The target was the Peptidase M48 domain-containing protein from Burkholderiales.

Target sequence: MRWLQVTLLGFGLAHGAQAEDISDVLRRSQQMRLESMPVATDGPKSELIRQSFDLVRRGLPEDVPAELRVVSAGTVAETLHGRIVVVNEALADMPEGARLFVLAHELGHVASHHWQQMDAVYRHWIPAEVTPETTDPVAAPLGREASVTSHRQEFEADAYALRVLRLMGRSSQDAFAAFTQQGMLQDTATHPGTRKRIASLRAEMAGARSGADAE

Starting binder sequence: MSREEEIFRKLQIVRDLWKEIGIDPDEVFLSLSDEEYDQLVARLDPFPGEEKLVGIIFVFNVFSSFFRRR

Structure prediction before any mutation:
């Protein structure tokens, strides 16, 4: 047993594996969220969503390494681990254009490396191991920067989705169809309100119209 | 202090942090499902002294959906 004891002591001395860094905390938290959402039953809804996902991926300007998970509860759509697009099976009931916009928006988070950007925000404030002493003094400014970053990332993902829809030959009205079911939501910590998202999309459309006119 | 009282104390720390950064804690709790509330409690229970970080990460994970309805 001397060999095994030495091996275990060697691993114990690698404090990085026992002392969590903030990236490990973020990954574990996202894994818990992913596991909390029930996988949807195979069937027509999940098949339609998979077909829609594949259609959007073919329309991307480059290959985006992402995987799809269809769930029956817990979310409308989100991106976890910077690579897993999680969508509710109810997305199958949306108009096709709205469904494609939502999927393209989530793929925009992957393509734009938003997980890595948010991880960098957290690492900036908590560069050492996670303890009460390293986290409590910075929690407020960290939360504020995370909110600003999240809002910017949502605008970027919306713009990405609009560009993808145009590459696919879709009308820009597909973007507005996604917001119609949502209604006029206020700003949250993570998402700009519907009014701001629509205004940002209209600005993107104005720029793209100018480019289309130049053709 | 009972387990329930300790969890309440931790939740108050999280609520106060959310208020400080401009997040309305009443709106957050009104929007949580029972399962999401249980997840918050489960994350707070085993980690004394890091309640503020748990609160920040929780809000950004739970509210990460494309949009969220009450």

All structures and binding outcomes here came from computation, not measurement.

The first step changed the binder's phenylalanine 60 to histidine, and computed binding stayed about level. In helix 4, phenylalanine had lain against the target's Ala146, Ser147, Ser150, Ala189 and Thr190. Histidine kept Ala146 and Thr190 and hydrogen-bonded to Ser147, perhaps offsetting the lost packing. The starting design remained the parent sequence, the base for further mutations.

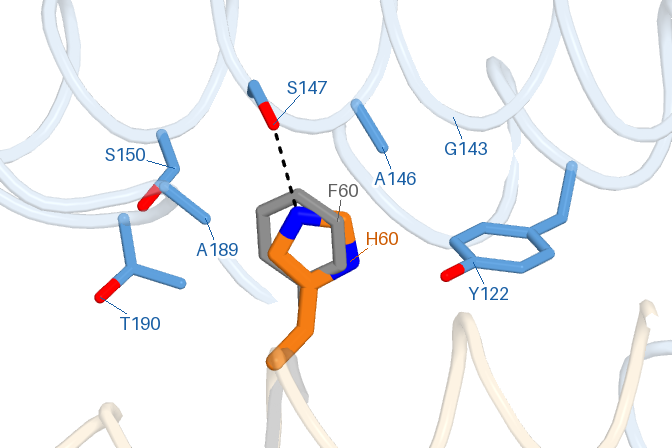
Phenylalanine 60 (gray) to histidine (orange), with target residues including Ala146, Ser147 and Thr190 in blue. In every panel, a dashed line is a polar contact in that particular model; the text goes by what most predictions agree on, which may be fewer bonds.

Mutating binder proline 46 to alanine was strongly disfavored by the calculation. This loop proline had made no consistent target contact, yet the variant could not be placed reliably. Proline restricts the backbone, so it may have held the loop in shape.

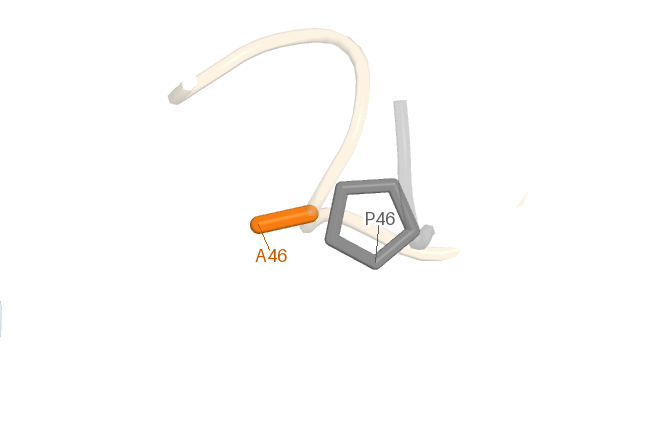
Proline 46 to alanine, with the variant overlaid on the parent's pose.

Changing binder isoleucine 21 to glutamate was predicted to be severely damaging. Isoleucine had reached from helix 1 to the target's Ala140, Gly143 and Arg144, whereas the variant had no dependable pose. Burying a carboxylate there was probably costly, even near an arginine.

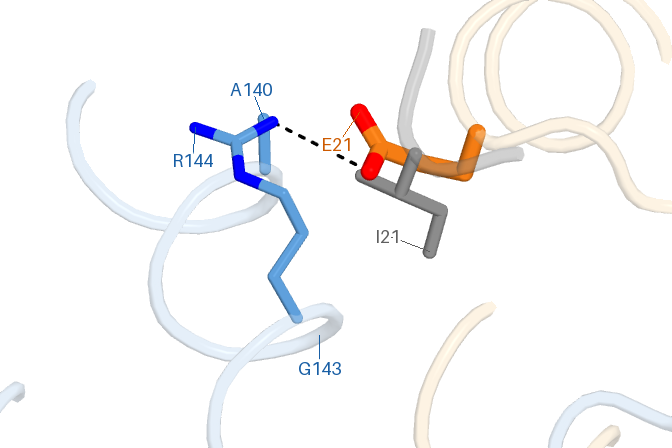
Isoleucine 21 to glutamate, beside target Ala140, Gly143 and Arg144.

With the mutation of binder glutamine 39 to threonine, computed binding went down. Glutamine, in helix 3, had touched and hydrogen-bonded to target Ser36. Threonine found no lasting partner, probably because it was too short, and new contacts at binder Phe66 and Phe67 did not compensate.

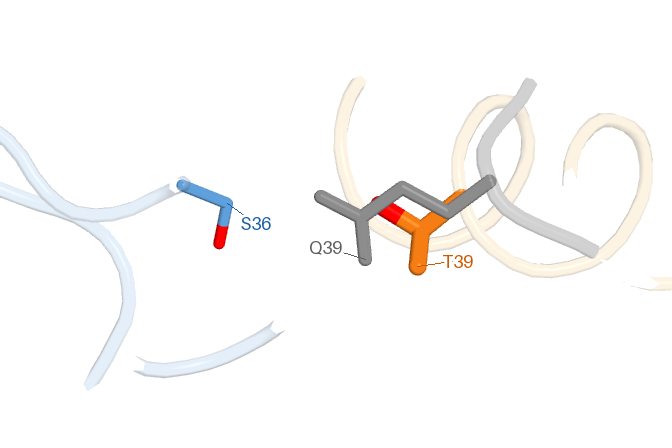
Glutamine 39 to threonine, with target Ser36.

The next step paired binder glutamate 50 to leucine with asparagine 61 to glutamine, and was predicted to improve binding. Leucine, in a loop, kept the target's Thr131 and Pro132 and added nonpolar Val130. In helix 4, asparagine had met only target Gln30; the longer glutamine also reached Arg33 and Ser29, bonding to the latter's backbone, while binder Arg43 lost its own bond to Ser29. Neither mutation could be credited alone, and both entered the parent sequence.

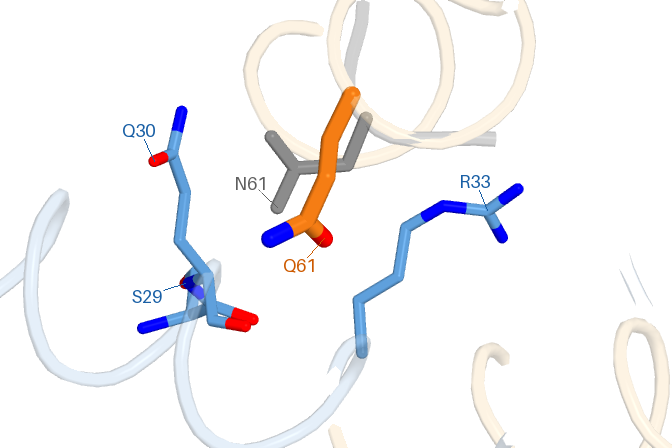
Asparagine 61 to glutamine, near target Ser29, Gln30 and Arg33.

Together, binder leucine 17 to threonine and lysine 52 to phenylalanine sent computed binding sharply down. Threonine, in helix 1, lost leucine's hold on the target's Ala139 and Ala140. Phenylalanine, in helix 4, still met target Asp136 and Ala139 but offered the aspartate no positive charge. Either loss could have been responsible.

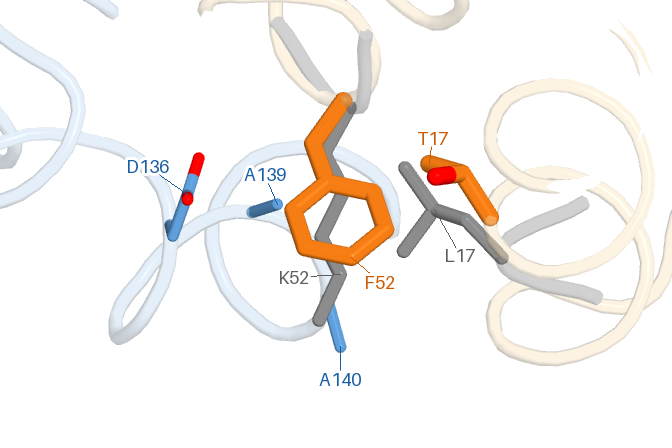
Leucine 17 to threonine and lysine 52 to phenylalanine, with target Asp136, Ala139 and Ala140.

Mutating binder arginine 3 to glutamine was predicted to impair binding greatly. Neither residue engaged the target consistently from this helix 1 position, although the binder shifted and its Val62 met target Arg33. The contacts did not explain the drop.

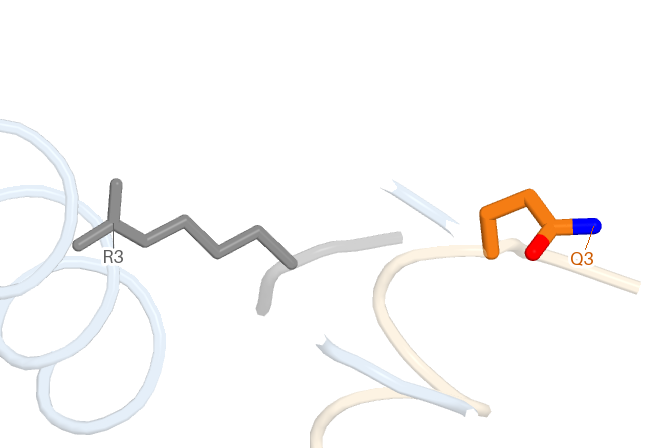
Arginine 3 to glutamine, with the parent overlaid on the variant's pose.

The calculation favored changing binder phenylalanine 60 to isoleucine, which joined the parent sequence. Isoleucine retained the target's Ala146 and Thr190 while giving up Gly143, Ser147 and Ala189. Among other adjustments, the backbone of binder Glu20 bonded to target Arg144, and binder Arg43 regained its bond to target Ser29 while approaching Arg33. A compact aliphatic group may have let helix 4 settle better than either ring had.

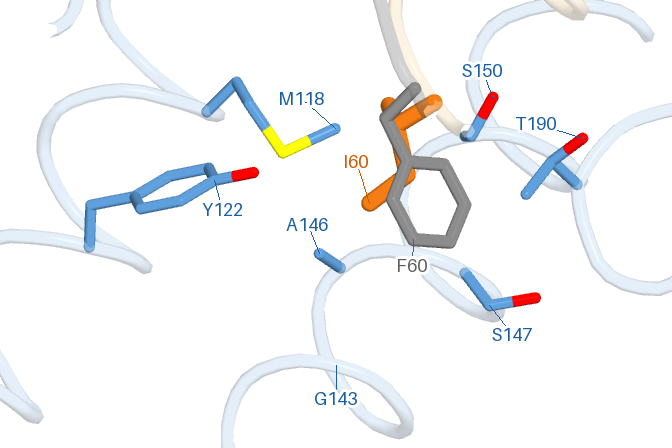
Phenylalanine 60 to isoleucine, among target residues including Gly143, Ala146, Ser147 and Thr190.

Changing binder arginine 43 to leucine was predicted to be advantageous. Arginine, in helix 3, had bonded to the target's Ser29 and touched Met32, but sat near the likewise positive Arg33. Leucine rested against Ser29 and Met32, plausibly preserving the packing while removing repulsion. It was carried forward.

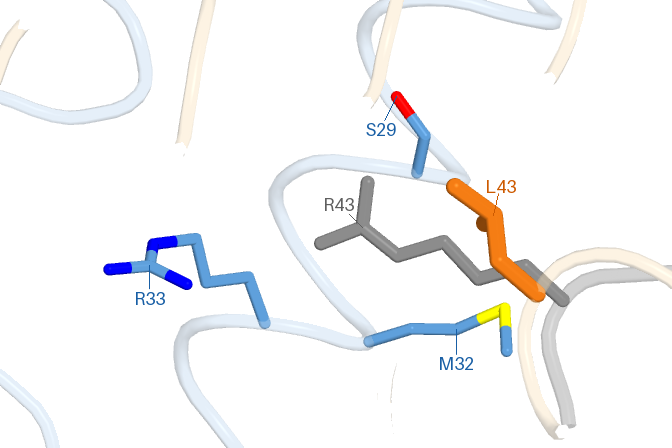
Arginine 43 to leucine, beside target Ser29, Met32 and Arg33.

A step combining binder valine 59 to leucine with phenylalanine 67 to tyrosine was heavily disfavored by the calculation. Valine, in helix 4, had only grazed target Thr190, while phenylalanine, in the binder's tail, had contacted the target's Val76, Met94, Val102 and Gln182. The binder moved, and neither replacement held a contact. A hydroxyl may have suited that largely nonpolar patch poorly, but the leucine could also have been responsible.

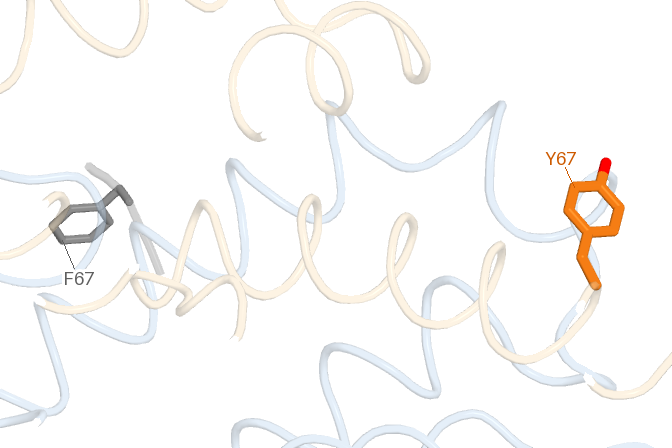
Phenylalanine 67 to tyrosine, with the parent overlaid on the variant's pose.

Mutation of binder phenylalanine 47 to aspartate was predicted to be very damaging. The ring had extended from a loop onto the target's Val25 and Arg28, and the variant gave no trustworthy placement. A small charged group presumably could not replace that broad nonpolar surface.

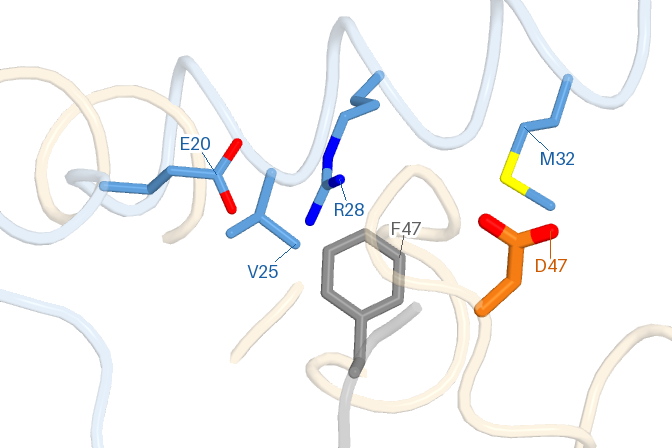
Phenylalanine 47 to aspartate, overlaid on the parent's pose, with target Glu20, Val25, Arg28 and Met32.

Binder isoleucine 21 to methionine and lysine 52 to arginine were jointly predicted to be tolerated, with no clear gain. Methionine kept target Gly143 but lost Ala140 and Arg144. Arginine preserved lysine's charge and contacts and added a hydrogen bond to the backbone of target Asp136. The effects may have canceled, and neither mutation was kept.

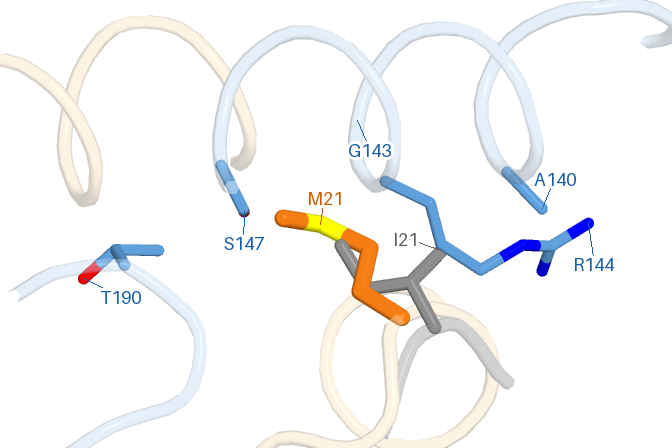
Isoleucine 21 to methionine, with target residues including Ala140, Gly143 and Arg144.

Computed binding hardly moved on changing binder phenylalanine 66 to threonine and phenylalanine 67 to glutamine. Threonine kept the backbone pairing with target Ala77, but traded extensive packing, including Phe101, Val102, His105 and Phe179, for a bond to Glu106 and contact with Gln182. Glutamine lost target Met94 and Val102 but bonded to the backbones of Gln181 and Gln182. Polar interactions apparently substituted for the rings. The parent sequence was retained.

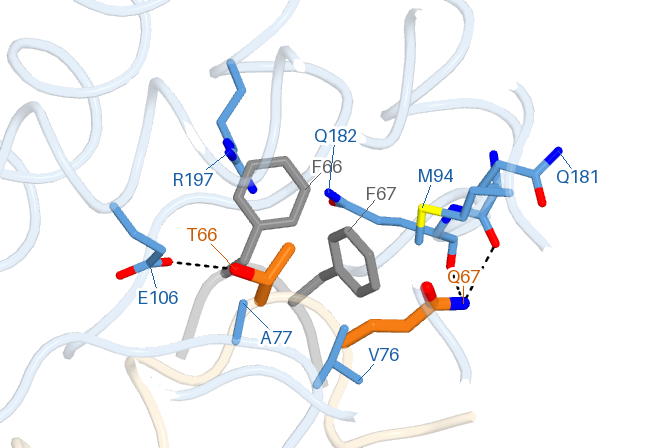
Phenylalanine 66 to threonine and phenylalanine 67 to glutamine, with target residues including Ala77, Glu106, Gln181 and Gln182.

The calculation was largely indifferent to changing binder isoleucine 23 to methionine, which was not adopted. This loop residue kept target Ala189 and added Thr190, but binder Leu17 lost target Ala140, suggesting an even trade.

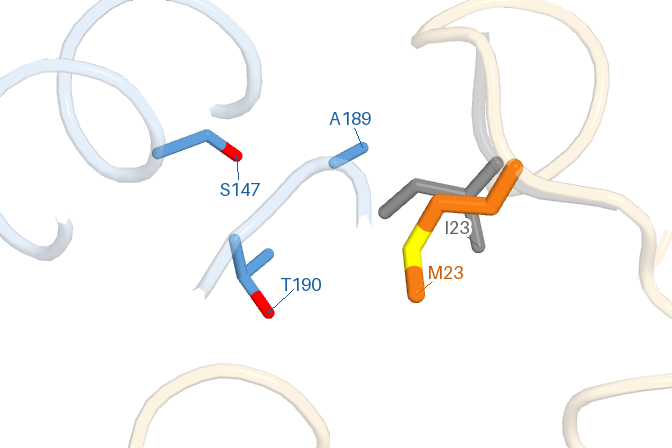
Isoleucine 23 to methionine, near target Ser147, Ala189 and Thr190.

Mutating binder glycine 49 to isoleucine drove computed binding far down. Glycine had brushed the target's Pro132 and Asp136, and isoleucine made firmer contact with Pro132, so contacts alone gave no explanation. The loop may have needed glycine's small size or backbone freedom.

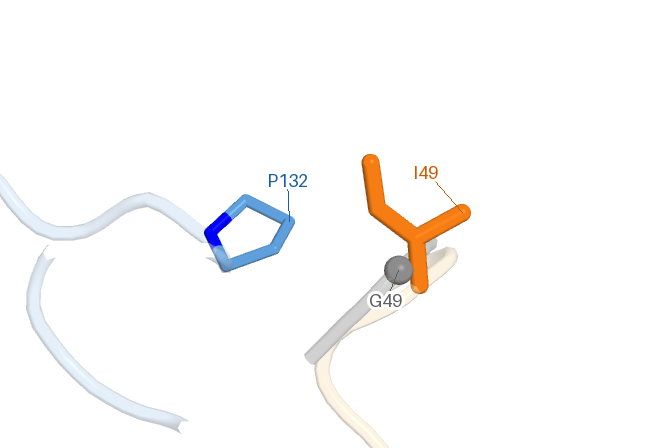
Glycine 49 to isoleucine, beside target Pro132.

Changing binder isoleucine 57 to leucine was predicted to be roughly neutral and was not kept. This helix 4 residue lost target Leu26 but stayed against Tyr122, where a similar hydrophobic group apparently sufficed.

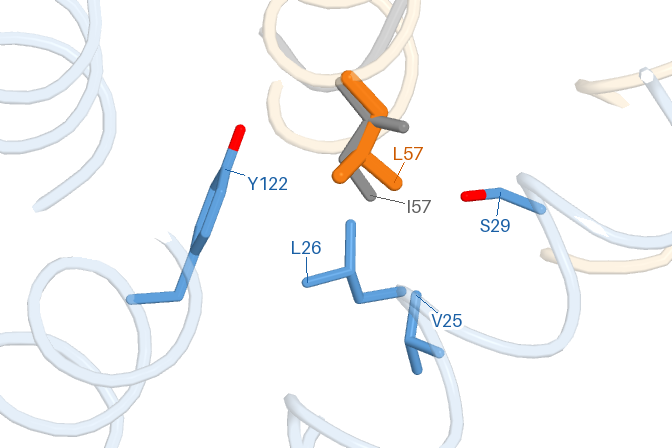
Isoleucine 57 to leucine, with target Val25, Leu26, Ser29 and Tyr122.

The mutation of binder glutamine 61 to aspartate left computed binding much the same. In the parent sequence, glutamine now bonded to the target's Gln30 and Glu78 and lay against Arg33 and Leu80. Aspartate scarcely reached that surface, suggesting that those bonds added little or that new ones from binder Ser64 and Ser65 compensated. Glutamine stayed.

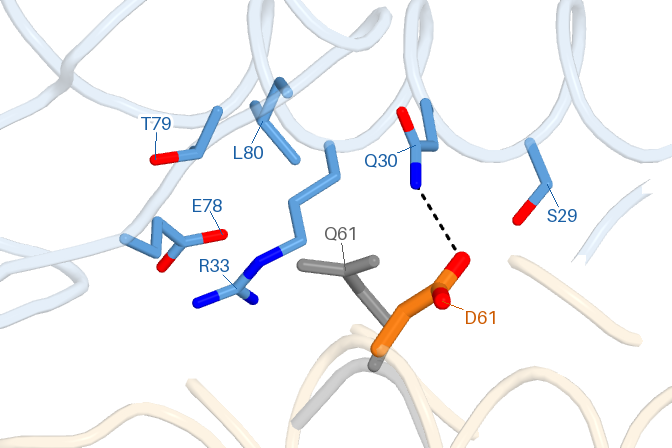
Glutamine 61 to aspartate, with target residues including Gln30, Arg33, Glu78 and Leu80.

A step joining binder leucine 43 to alanine with valine 62 to glutamine was predicted to be tolerated, without displacing the parent sequence. Alanine lost target Ser29 and only skimmed Met32, while glutamine, in helix 4, turned a glancing contact with target Arg33 into a hydrogen bond. These effects may have balanced, and alanine, like leucine, brought no positive charge near Arg33.

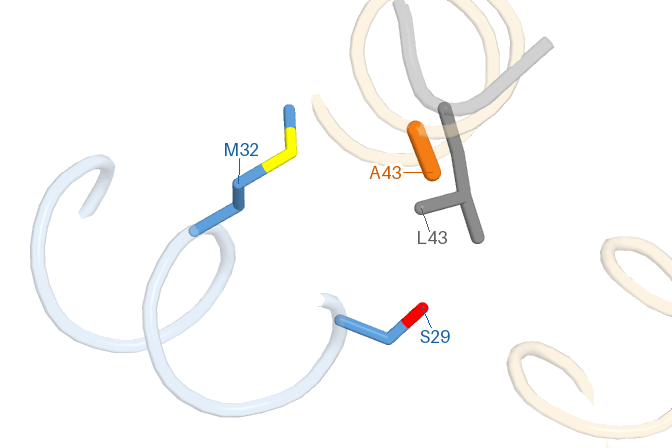
Leucine 43 to alanine, with target Ser29 and Met32.

The best design overall carried glutamate 50 to leucine, asparagine 61 to glutamine, phenylalanine 60 to isoleucine and arginine 43 to leucine. Its predicted binding was far better than the starting design's, and its interface was modelled with confidence.

Final binder sequence: MSREEEIFRKLQIVRDLWKEIGIDPDEVFLSLSDEEYDQLVALLDPFPGLEKLVGIIFVIQVFSSFFRRR

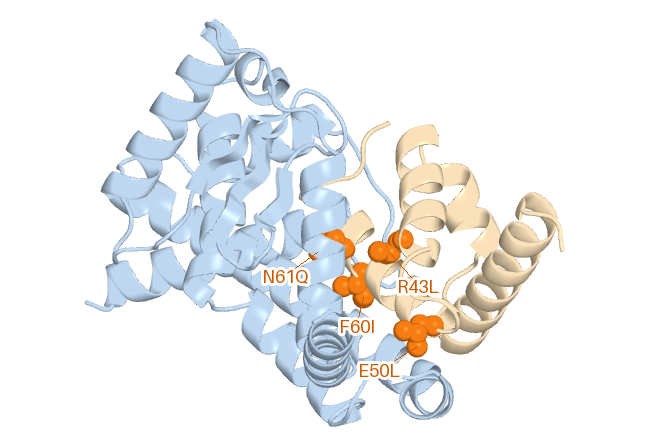
The final complex, with the target pale blue, the binder pale orange and the mutated side chains as orange spheres.

The predictions favored a largely hydrophobic binder face. In helix 1, Leu17 and Ile21 covered the target around Ala140, and in helix 4, Leu53, Ile56 and Ile57 gathered around target Tyr122. Binder position 60 did best with a compact aliphatic side chain, and 47 with its aromatic ring. The calculation also preferred an uncharged residue at binder position 43, a long hydrogen-bonding one at 39 and, as a pair, Leu50 and Gln61. Paired mutations more tentatively supported a positive charge at 52. The binder's tail paired with the backbone of target Ala77 and accepted either two phenylalanines or threonine and glutamine at 66 and 67.

In the binder, the predictions argued against acidic residues at 21 and 47, and against combining Thr17 with Phe52 or Leu59 with Tyr67. They also favored keeping Arg3, Pro46 and Gly49, each sensitive to its tested mutation despite little or no direct contact with the target.